Q: The target is a DUF7344 domain-containing protein from Halalkalicoccus: MSTAGPWTLSLDAIFELLCRRRRRYALYALYRNGEAGMTLGELAERIREREAPDHEGTTEAIETALEERHLPKLIEAHVIDYDDRTDTVRYCGQPSLEKWIEHAEFEEGTRPEE

The starting design is a 66-residue minibinder: MSEELREKIKSLKKKLKELKNSDSDFGIILIDFIEDEVEENGGDSESEKYLSDAVEKIYKVFKKAN

The two are predicted to dock like this:
């Protein structure tokens, strides 16, 4: 099934989620962490660490970008859940995206430059 | 896979490289991933249409993001 439902993303939706490096780094961290989730601050710090060789940014700036640009897209696609009472972001499971996340992380993690 | 499709993929990868940013480089990684999957699954006419459509979508999405 190539057409959207809450558990199957279209190719357009998948590529839109993967087209920004910061959003990819968020997906990698959340996917590895599983259903336990992490706070927005913890997620931002993991992203900052992965960006550090190539990009200088503060955890606060990354948190803002996550809240304004990246989390809304991920929530809309039913990939993550965000509980603003506990400030917790959690991967919800999106089978149609998972092989893309795994392949993407492997390829980006092994390249000398990005 | 058809010669026309091979040239199309080559052309779109070149255009992505010309954008010269880390996101467009990732677009090339996605194209390679799809090529490998299509090759593994036999490469019939439906698979070639899927690959052609996917490569076009990747280019449009990553070009727009830049």
């Amino acid at each position: 099934m190539s057409t959207a439902g809450p558990w199957t993303l279209s190719l357009d939706a998948i590529f839109e989620l993967l087209c920004r490096r910061r959003r990819r780094y968020a997906l990698y961290a959340l996917y590895r962490n599983g259903e336990a989730g992490m706070t927005l601050g913890e997620l931002a710090e993991r992203i900052r660490e992965r960006e550090a060789p190539d990009h200088e940014g503060t955890t606060e700036a990354i948190e803002t970008a996550l809240e304004e640009r990246h989390l809304p897209k991920l929530i809309e696609a039913h990939v993550i859940d965000y509980d603003d009472r506990t400030d917790t972001v959690r991967y919800c499971g999106q089978p149609s995206l998972e092989k893309w996340i795994e392949h993407a992380e492997f390829e980006e993690g092994t390249r000398p430059e990005e | 896979m058809s010669e026309e499709l091979r040239e199309k993929i080559k052309s779109l990868k070149k255009k992505l490289k010309e954008l010269k940013n880390s996101d467009s480089d990732f677009g090339i990684i996605l194209i390679d991933f799809i090529e490998d999957e299509v090759e593994e699954n036999g490469g019939d006419s439906e698979s070639e249409k899927y690959l052609s459509d996917a490569v076009e979508k990747i280019y449009k999405v990553f070009k727009k993001a830049n």

Where do they meet?

A: The site is mostly helical. The target offers a hydrophobic patch of Leu11, Phe15, Leu18, Cys19, Trp100 and Ala104, bordered by polar residues including Asp12, Arg21, Arg24, Lys99 and His103. The binder's second helix runs from Asp23, paired with the target's Arg24, to Glu37, paired with its Lys99. The third helix covers the target's Leu11, Phe15 and Cys19. All structures here are modeled, so every effect on binding is a prediction.

Q: Each step alters the template, meaning the best binder so far. What does I29S/K57S do?

A: It is a better predicted binder and becomes the template. In the third helix, Ser57 trades lysine's salt bridge to the target's Asp12 for hydrogen bonds to that residue's side chain and backbone, while the binder's Lys60 takes over the bridge. In the second, Ser29 keeps the target's Glu107 but loses Arg111. The richer network around Asp12 may help, though neither substitution is tested alone.

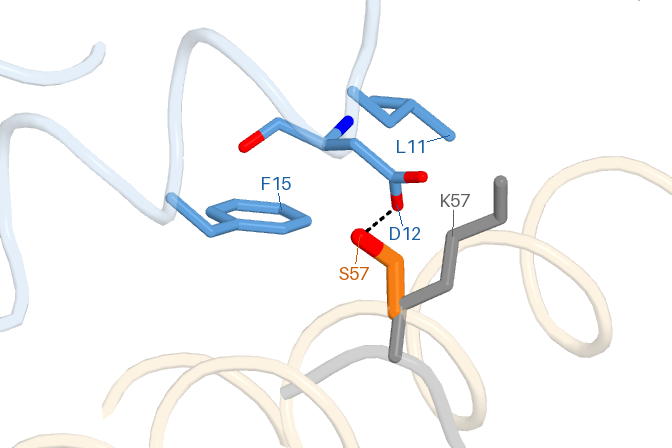
K57S near the target's Leu11, Asp12 and Phe15, with the old side chain gray, the new one orange and target residues blue. The close-ups each come from a single predicted structure, whose polar contacts are dashed; the discussion ignores those that don't recur across predictions.

Q: What about G27F/L30F, both in the second helix?

A: This comes out behind in the prediction. Phe27 reaches the target's Phe15, Leu18 and Cys19, and Phe30 adds Leu18, His103 and Ala104 to leucine's partners. Yet the binder's Phe33 loses Trp100, and its Ala65 loses Cys19 and Arg20. Two new rings may crowd the interface.

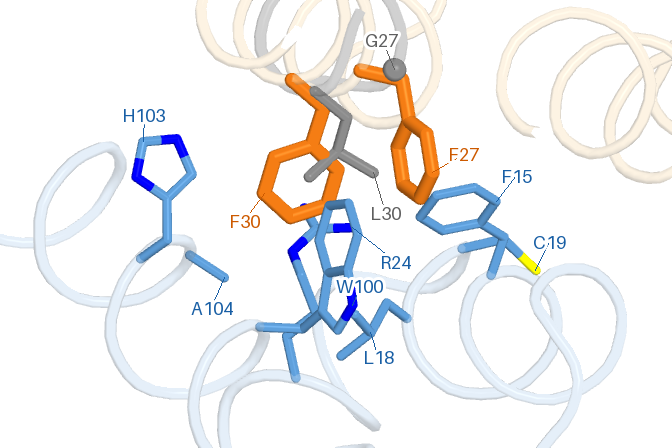
G27F/L30F among the target's Phe15, Leu18, Cys19, Trp100, His103 and Ala104.

Q: And F33L/D53N?

A: The pair is predicted to be deleterious. Leu33 meets the target's Trp100 and His103 as phenylalanine does, and position 53 only grazes Leu11 either way. The contacts leave the decline unexplained, though a flat ring may suit those aromatic neighbors better.

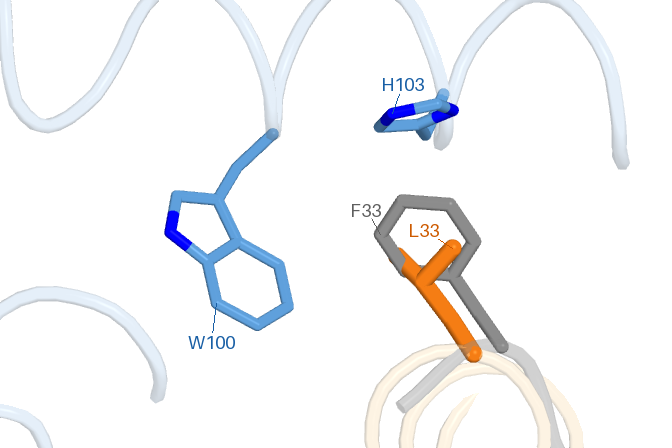
F33L beside the target's Trp100 and His103.

Q: How does F33Y/E37D fare?

A: It is predicted to be neutral, so the template stays. Tyr33 keeps a ring against the target's Trp100 and His103. The shorter Asp37 loses the salt bridge to Lys99, which suggests that bridge matters little.

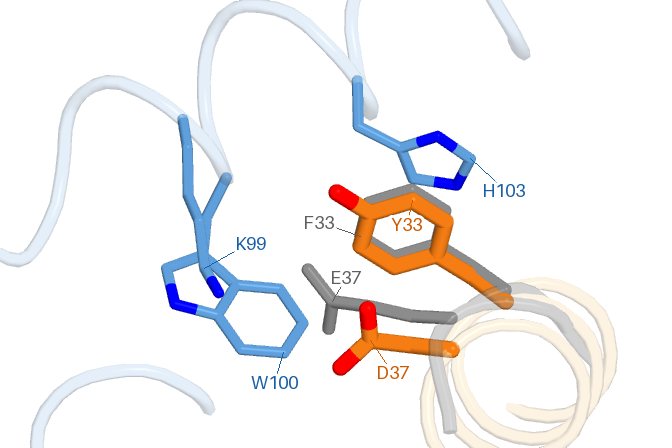
F33Y/E37D with the target's Lys99, Trp100 and His103.

Q: What happens with F26V/L30G?

A: Expect a much weaker binder. Val26 no longer reaches the target's Ala104, and Gly30 only skims Phe15 and Trp100, which leucine rests against. The binder's Lys60 also loses its bridge to Asp12. Glycine probably leaves a central cavity and may loosen the helix.

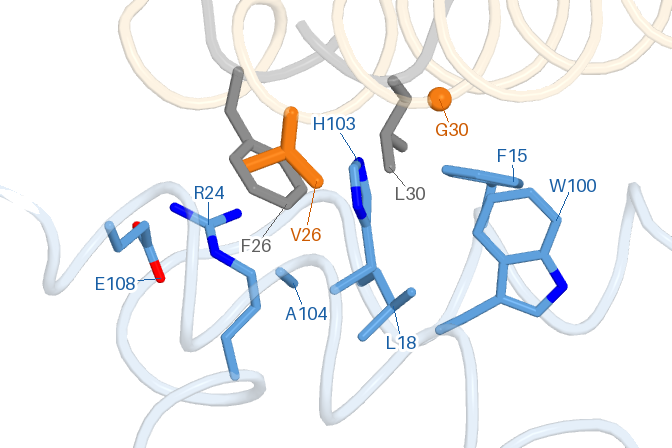
F26V/L30G near the target's Phe15, Arg24, Trp100, Ala104 and Glu108.

Q: And V61L/F62Y, in the third helix?

A: It falls far behind in the prediction, with no reliable placement on the target. In the template, Val61 sits against the target's Phe15, Glu16 and Cys19, and Phe62 against Cys19. There may be little room for a longer branch or an added hydroxyl.

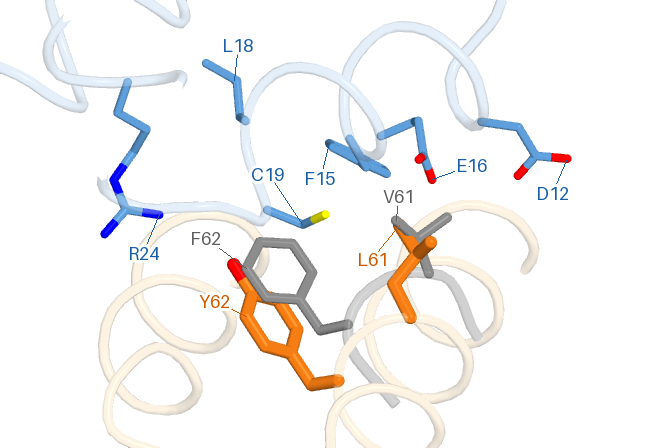
V61L/F62Y by the target's Phe15, Glu16 and Cys19.

Q: What does F26I/L30F/L51G give?

A: A stronger binder is expected, and all three substitutions enter the template. Phe30 spreads across the target's Phe15, Leu18, Trp100, His103 and Ala104, and the binder's Ser29 gains hydrogen bonds to His103. Ile26 keeps Arg24 and Glu108 but gives up Ala104. Position 51 has no lasting target contact before or after. Perhaps the ring at 30 fits better with smaller neighbors at 26 and 27.

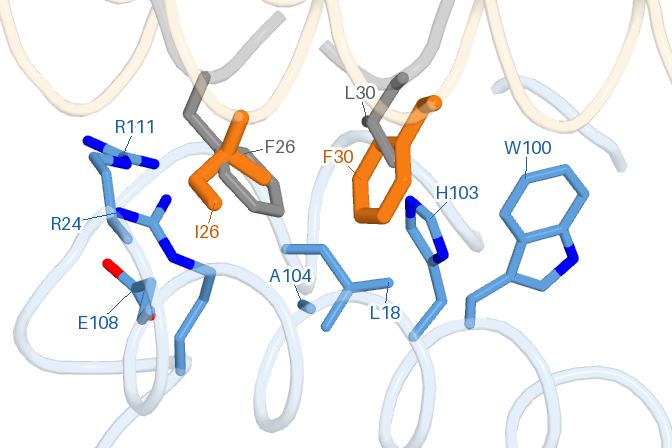
F26I/L30F among the target's Leu18, Arg24, Trp100, His103, Ala104 and Glu108.

Q: What about D23Q/F33S?

A: That is a poorer predicted binder. Gln23 keeps the hydrogen bond to the backbone of the target's Arg21, but its link to Arg24 drops from a salt bridge to a hydrogen bond. Ser33 retains Trp100 while losing Lys99 and His103. Either the missing charge or the missing ring could be responsible.

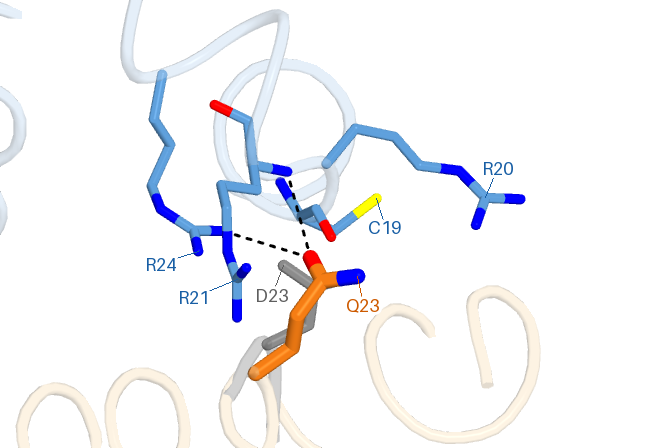
D23Q near the target's Arg20, Arg21 and Arg24.

Q: How does S22E/G27F/E37L do?

A: The prediction puts it behind the template. In the loop before the second helix, Glu22 forms a salt bridge with the target's Arg21, which serine only brushes. Leu37 loses Lys99. Phe27 again reaches Phe15, Leu18 and Cys19, while the binder's Ser57, Val61 and Phe62 each lose a contact.

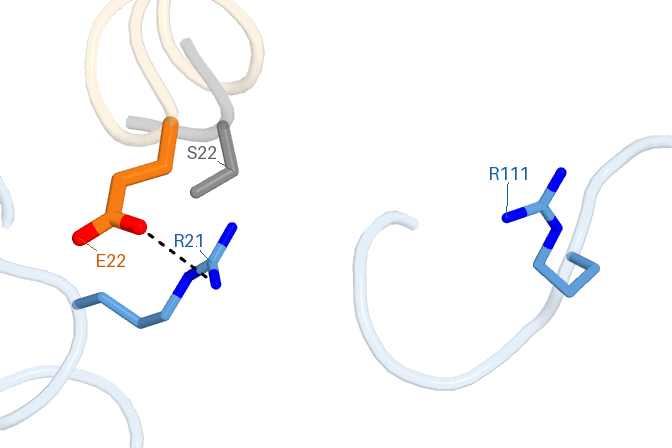
S22E with the target's Arg21 and Arg111.

Q: And S22E/E37L?

A: It comes out level in the prediction and is not kept. Glu22 bridges to the target's Arg21 and Leu37 gives up the Lys99 bridge, so the effects may cancel or both be small. This variant differs from the previous one only in keeping Gly27, which points to Phe27 as the liability there, plausibly by prying the third helix away.

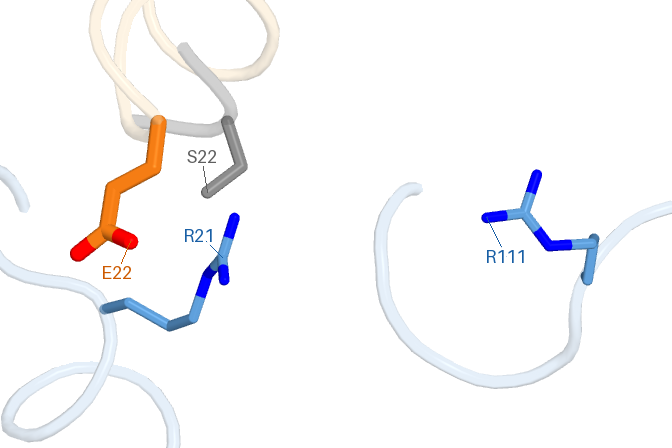
S22E alongside the target's Arg21 and Arg111.

Q: What comes of E37I/F62M?

A: A far poorer predicted binder. Ile37 loses the bridge to the target's Lys99, Met62 still meets Cys19, and the binder's Asp23 loses its bond to the Arg21 backbone. Other variants shed the Lys99 bridge without harm, so suspicion falls on flexible methionine replacing a rigid ring, though isoleucine's branching could matter too.

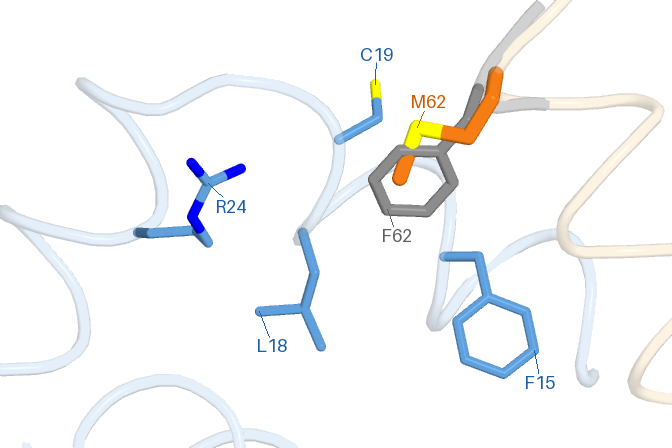
F62M near the target's Phe15, Leu18, Cys19 and Arg24.

Q: What about F30E/D53P/A65K?

A: It is predicted to be strongly deleterious, and the complex cannot be modeled with confidence. Glu30 would put a charge where phenylalanine covers the target's hydrophobic patch. Pro53 could kink the third helix, and Lys65 brings bulk and positive charge to where alanine meets the target's Cys19 and Arg20. Any of these might suffice.

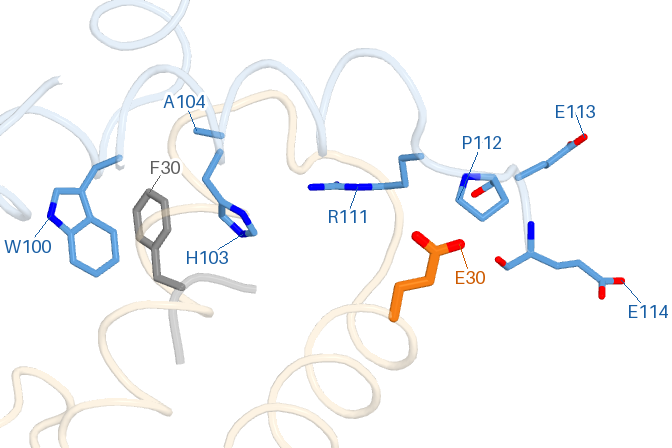
F30E laid onto the template's pose, near the target's Trp100, His103 and Ala104.

Q: And S57Y/V61I?

A: This is expected to be a much weaker binder. Tyr57 leans on the target's Asp12 without serine's hydrogen bonds or its Phe15 contact, and the binder's Lys60 loses its bridge. Ile61 keeps Phe15 and Cys19 but exchanges Glu16 for Asp12. Extra bulk seems to disrupt the polar network.

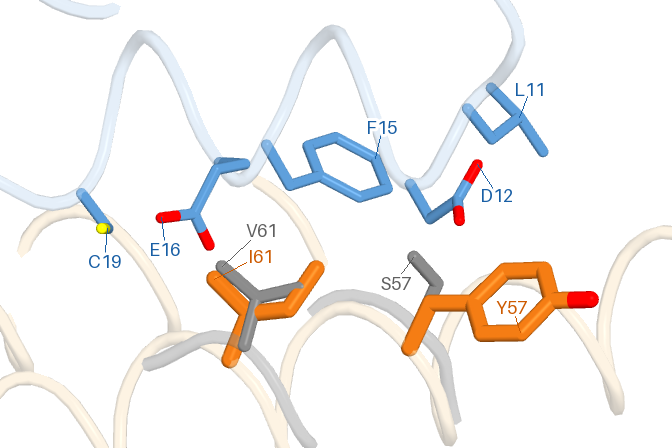
S57Y/V61I by the target's Asp12, Phe15, Glu16 and Cys19.

Q: How does S22E/I58L fare?

A: It comes out ahead in the prediction and is the new template. Glu22 bridges to the target's Arg21, this time with the binder's Glu37 retained. Leu58 lies against Phe15 as isoleucine does. The binder's Ile26 gains Ala104 and Glu107, while Phe30 lets go of Phe15. The added charge pair, leucine's shape or both may contribute.

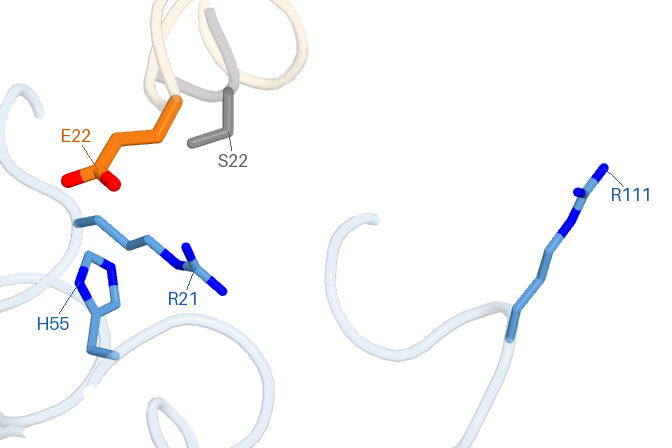
S22E near the target's Arg21, His55 and Arg111.

Q: What does F30A/F33W/V61T do?

A: It drops far behind in the prediction. Ala30 keeps only the target's Trp100, abandoning Leu18, His103 and Ala104, and the binder's Ser29 loses a hydrogen bond to His103. Trp33 gains Ala104 but loses Lys99. Thr61 keeps valine's partners while placing a hydroxyl near Phe15. The space emptied at 30 is a likely cause.

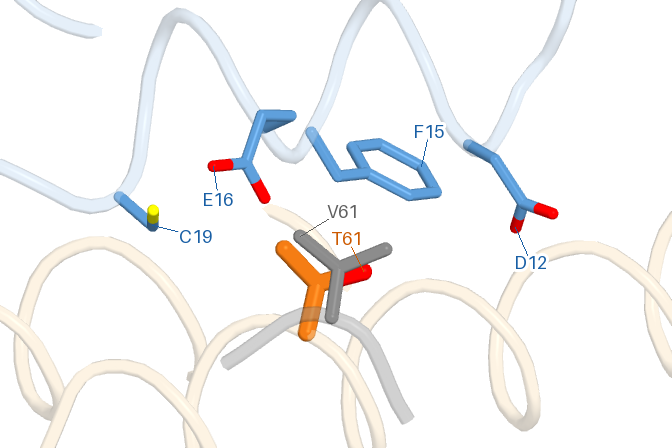
V61T beside the target's Phe15, Glu16 and Cys19.

Q: And E22Q/L58Q?

A: A weaker binder is expected. Gln22 offers the target's Arg21 a hydrogen bond in place of a salt bridge. Gln58 still touches Phe15, but a polar amide is probably a poorer partner for that ring than leucine.

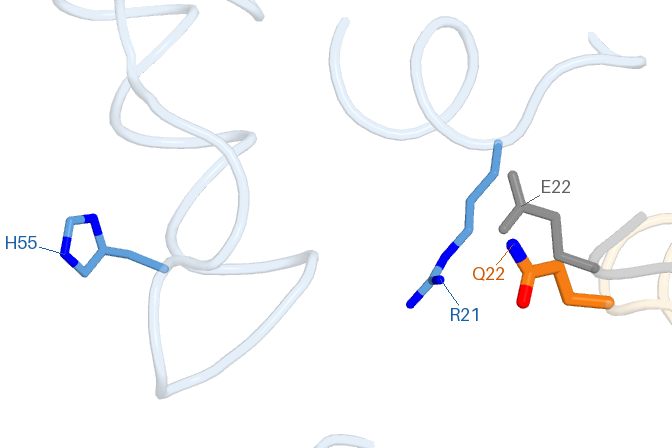
E22Q with the target's Arg21 and His55.

Q: What happens with D23L/S57L?

A: The prediction is strongly deleterious. Leu23 loses the target's Arg21 and Arg24, and the binder's Glu22 loses Arg21 as well. Leu57 touches Leu11, Asp12 and Phe15, but its side chain cannot hydrogen-bond. Hydrophobic contact apparently fails to replace the polar anchors at the patch's edges.

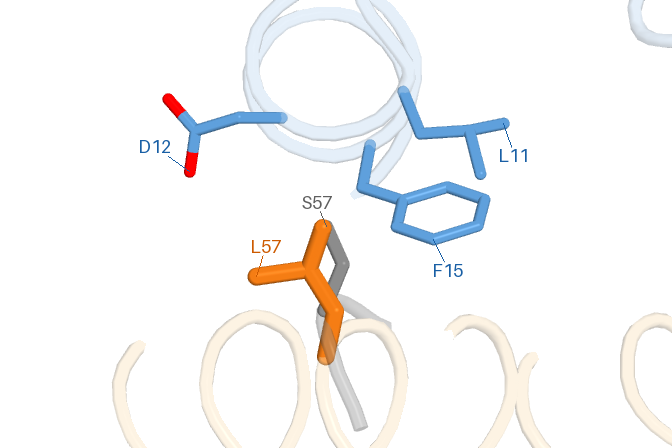
S57L near the target's Leu11, Asp12 and Phe15.

Q: What about I26F/F30L/L58I, which restores three starting residues?

A: It is a poorer predicted binder. Leu30 regains the target's Phe15 but loses Leu18, His103 and Ala104. Phe26 lacks the Glu107 contact, Ile58 keeps Phe15, and the binder's Ser29 loses a hydrogen bond to His103. This supports the template's three residues as a set, without singling one out.

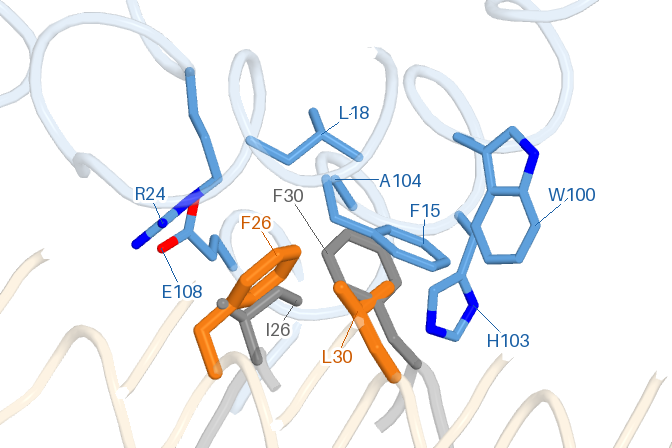
I26F/F30L among the target's Phe15, Leu18, Arg24, Trp100, His103 and Ala104.

Q: And E22L/I26M/I34D?

A: It lands far behind in the prediction, and no dependable binding arrangement emerges. Leu22 cannot form the bridge to the target's Arg21, Met26 replaces a branched side chain near Ala104, and Asp34 would set a charge where isoleucine meets Trp100. Burying that charge could be especially costly.

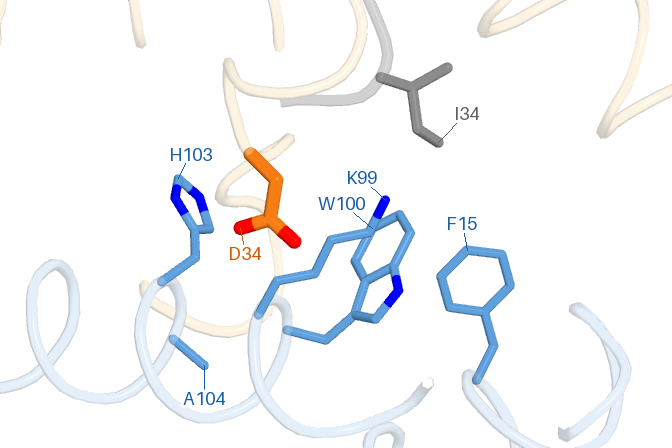
I34D laid onto the template's pose, near the target's Phe15, Lys99 and Trp100.

Q: Which design is best overall?

A: The one carrying S22E/F26I/I29S/L30F/L51G/K57S/I58L. It is a far better predicted binder than the start, with a confidently modeled interface.

Its sequence is: MSEELREKIKSLKKKLKELKNEDSDIGISFIDFIEDEVEENGGDSESEKYGSDAVESLYKVFKKAN

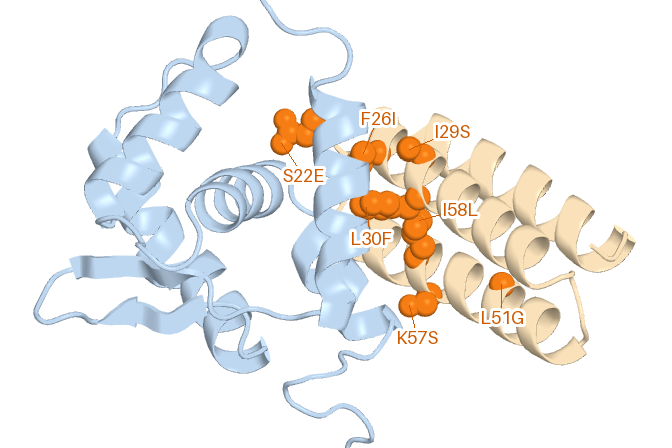
The final complex, with the target pale blue, the binder pale orange and side chains that differ from the start as orange spheres.

Q: What does this target want from a binder?

A: The predictions favor a hydrophobic center with polar anchors around it, although most of the evidence comes from combined substitutions. On the second helix, they favor phenylalanine at 30, against the target's Leu18, Trp100, His103 and Ala104, with isoleucine at 26 and 34 and an aromatic ring at 33. On the third, they favor Leu58, Val61 and Phe62 over the target's Phe15 and Cys19.

At the edges, they favor acidic residues at binder positions 22 and 23, facing the target's Arg21 and Arg24. Small hydrogen-bonding serines suit 29, beside the target's His103, and 57, where the binder's Lys60 joins in holding Asp12. The salt bridge from position 37 looks more dispensable.

They disfavor a bulky ring at 27, tiny side chains at 30, charge at 30 or 34, large hydrophobic residues at 57, and departures from Val61 and Phe62. New contacts appear to help only when the surrounding interface can accommodate them.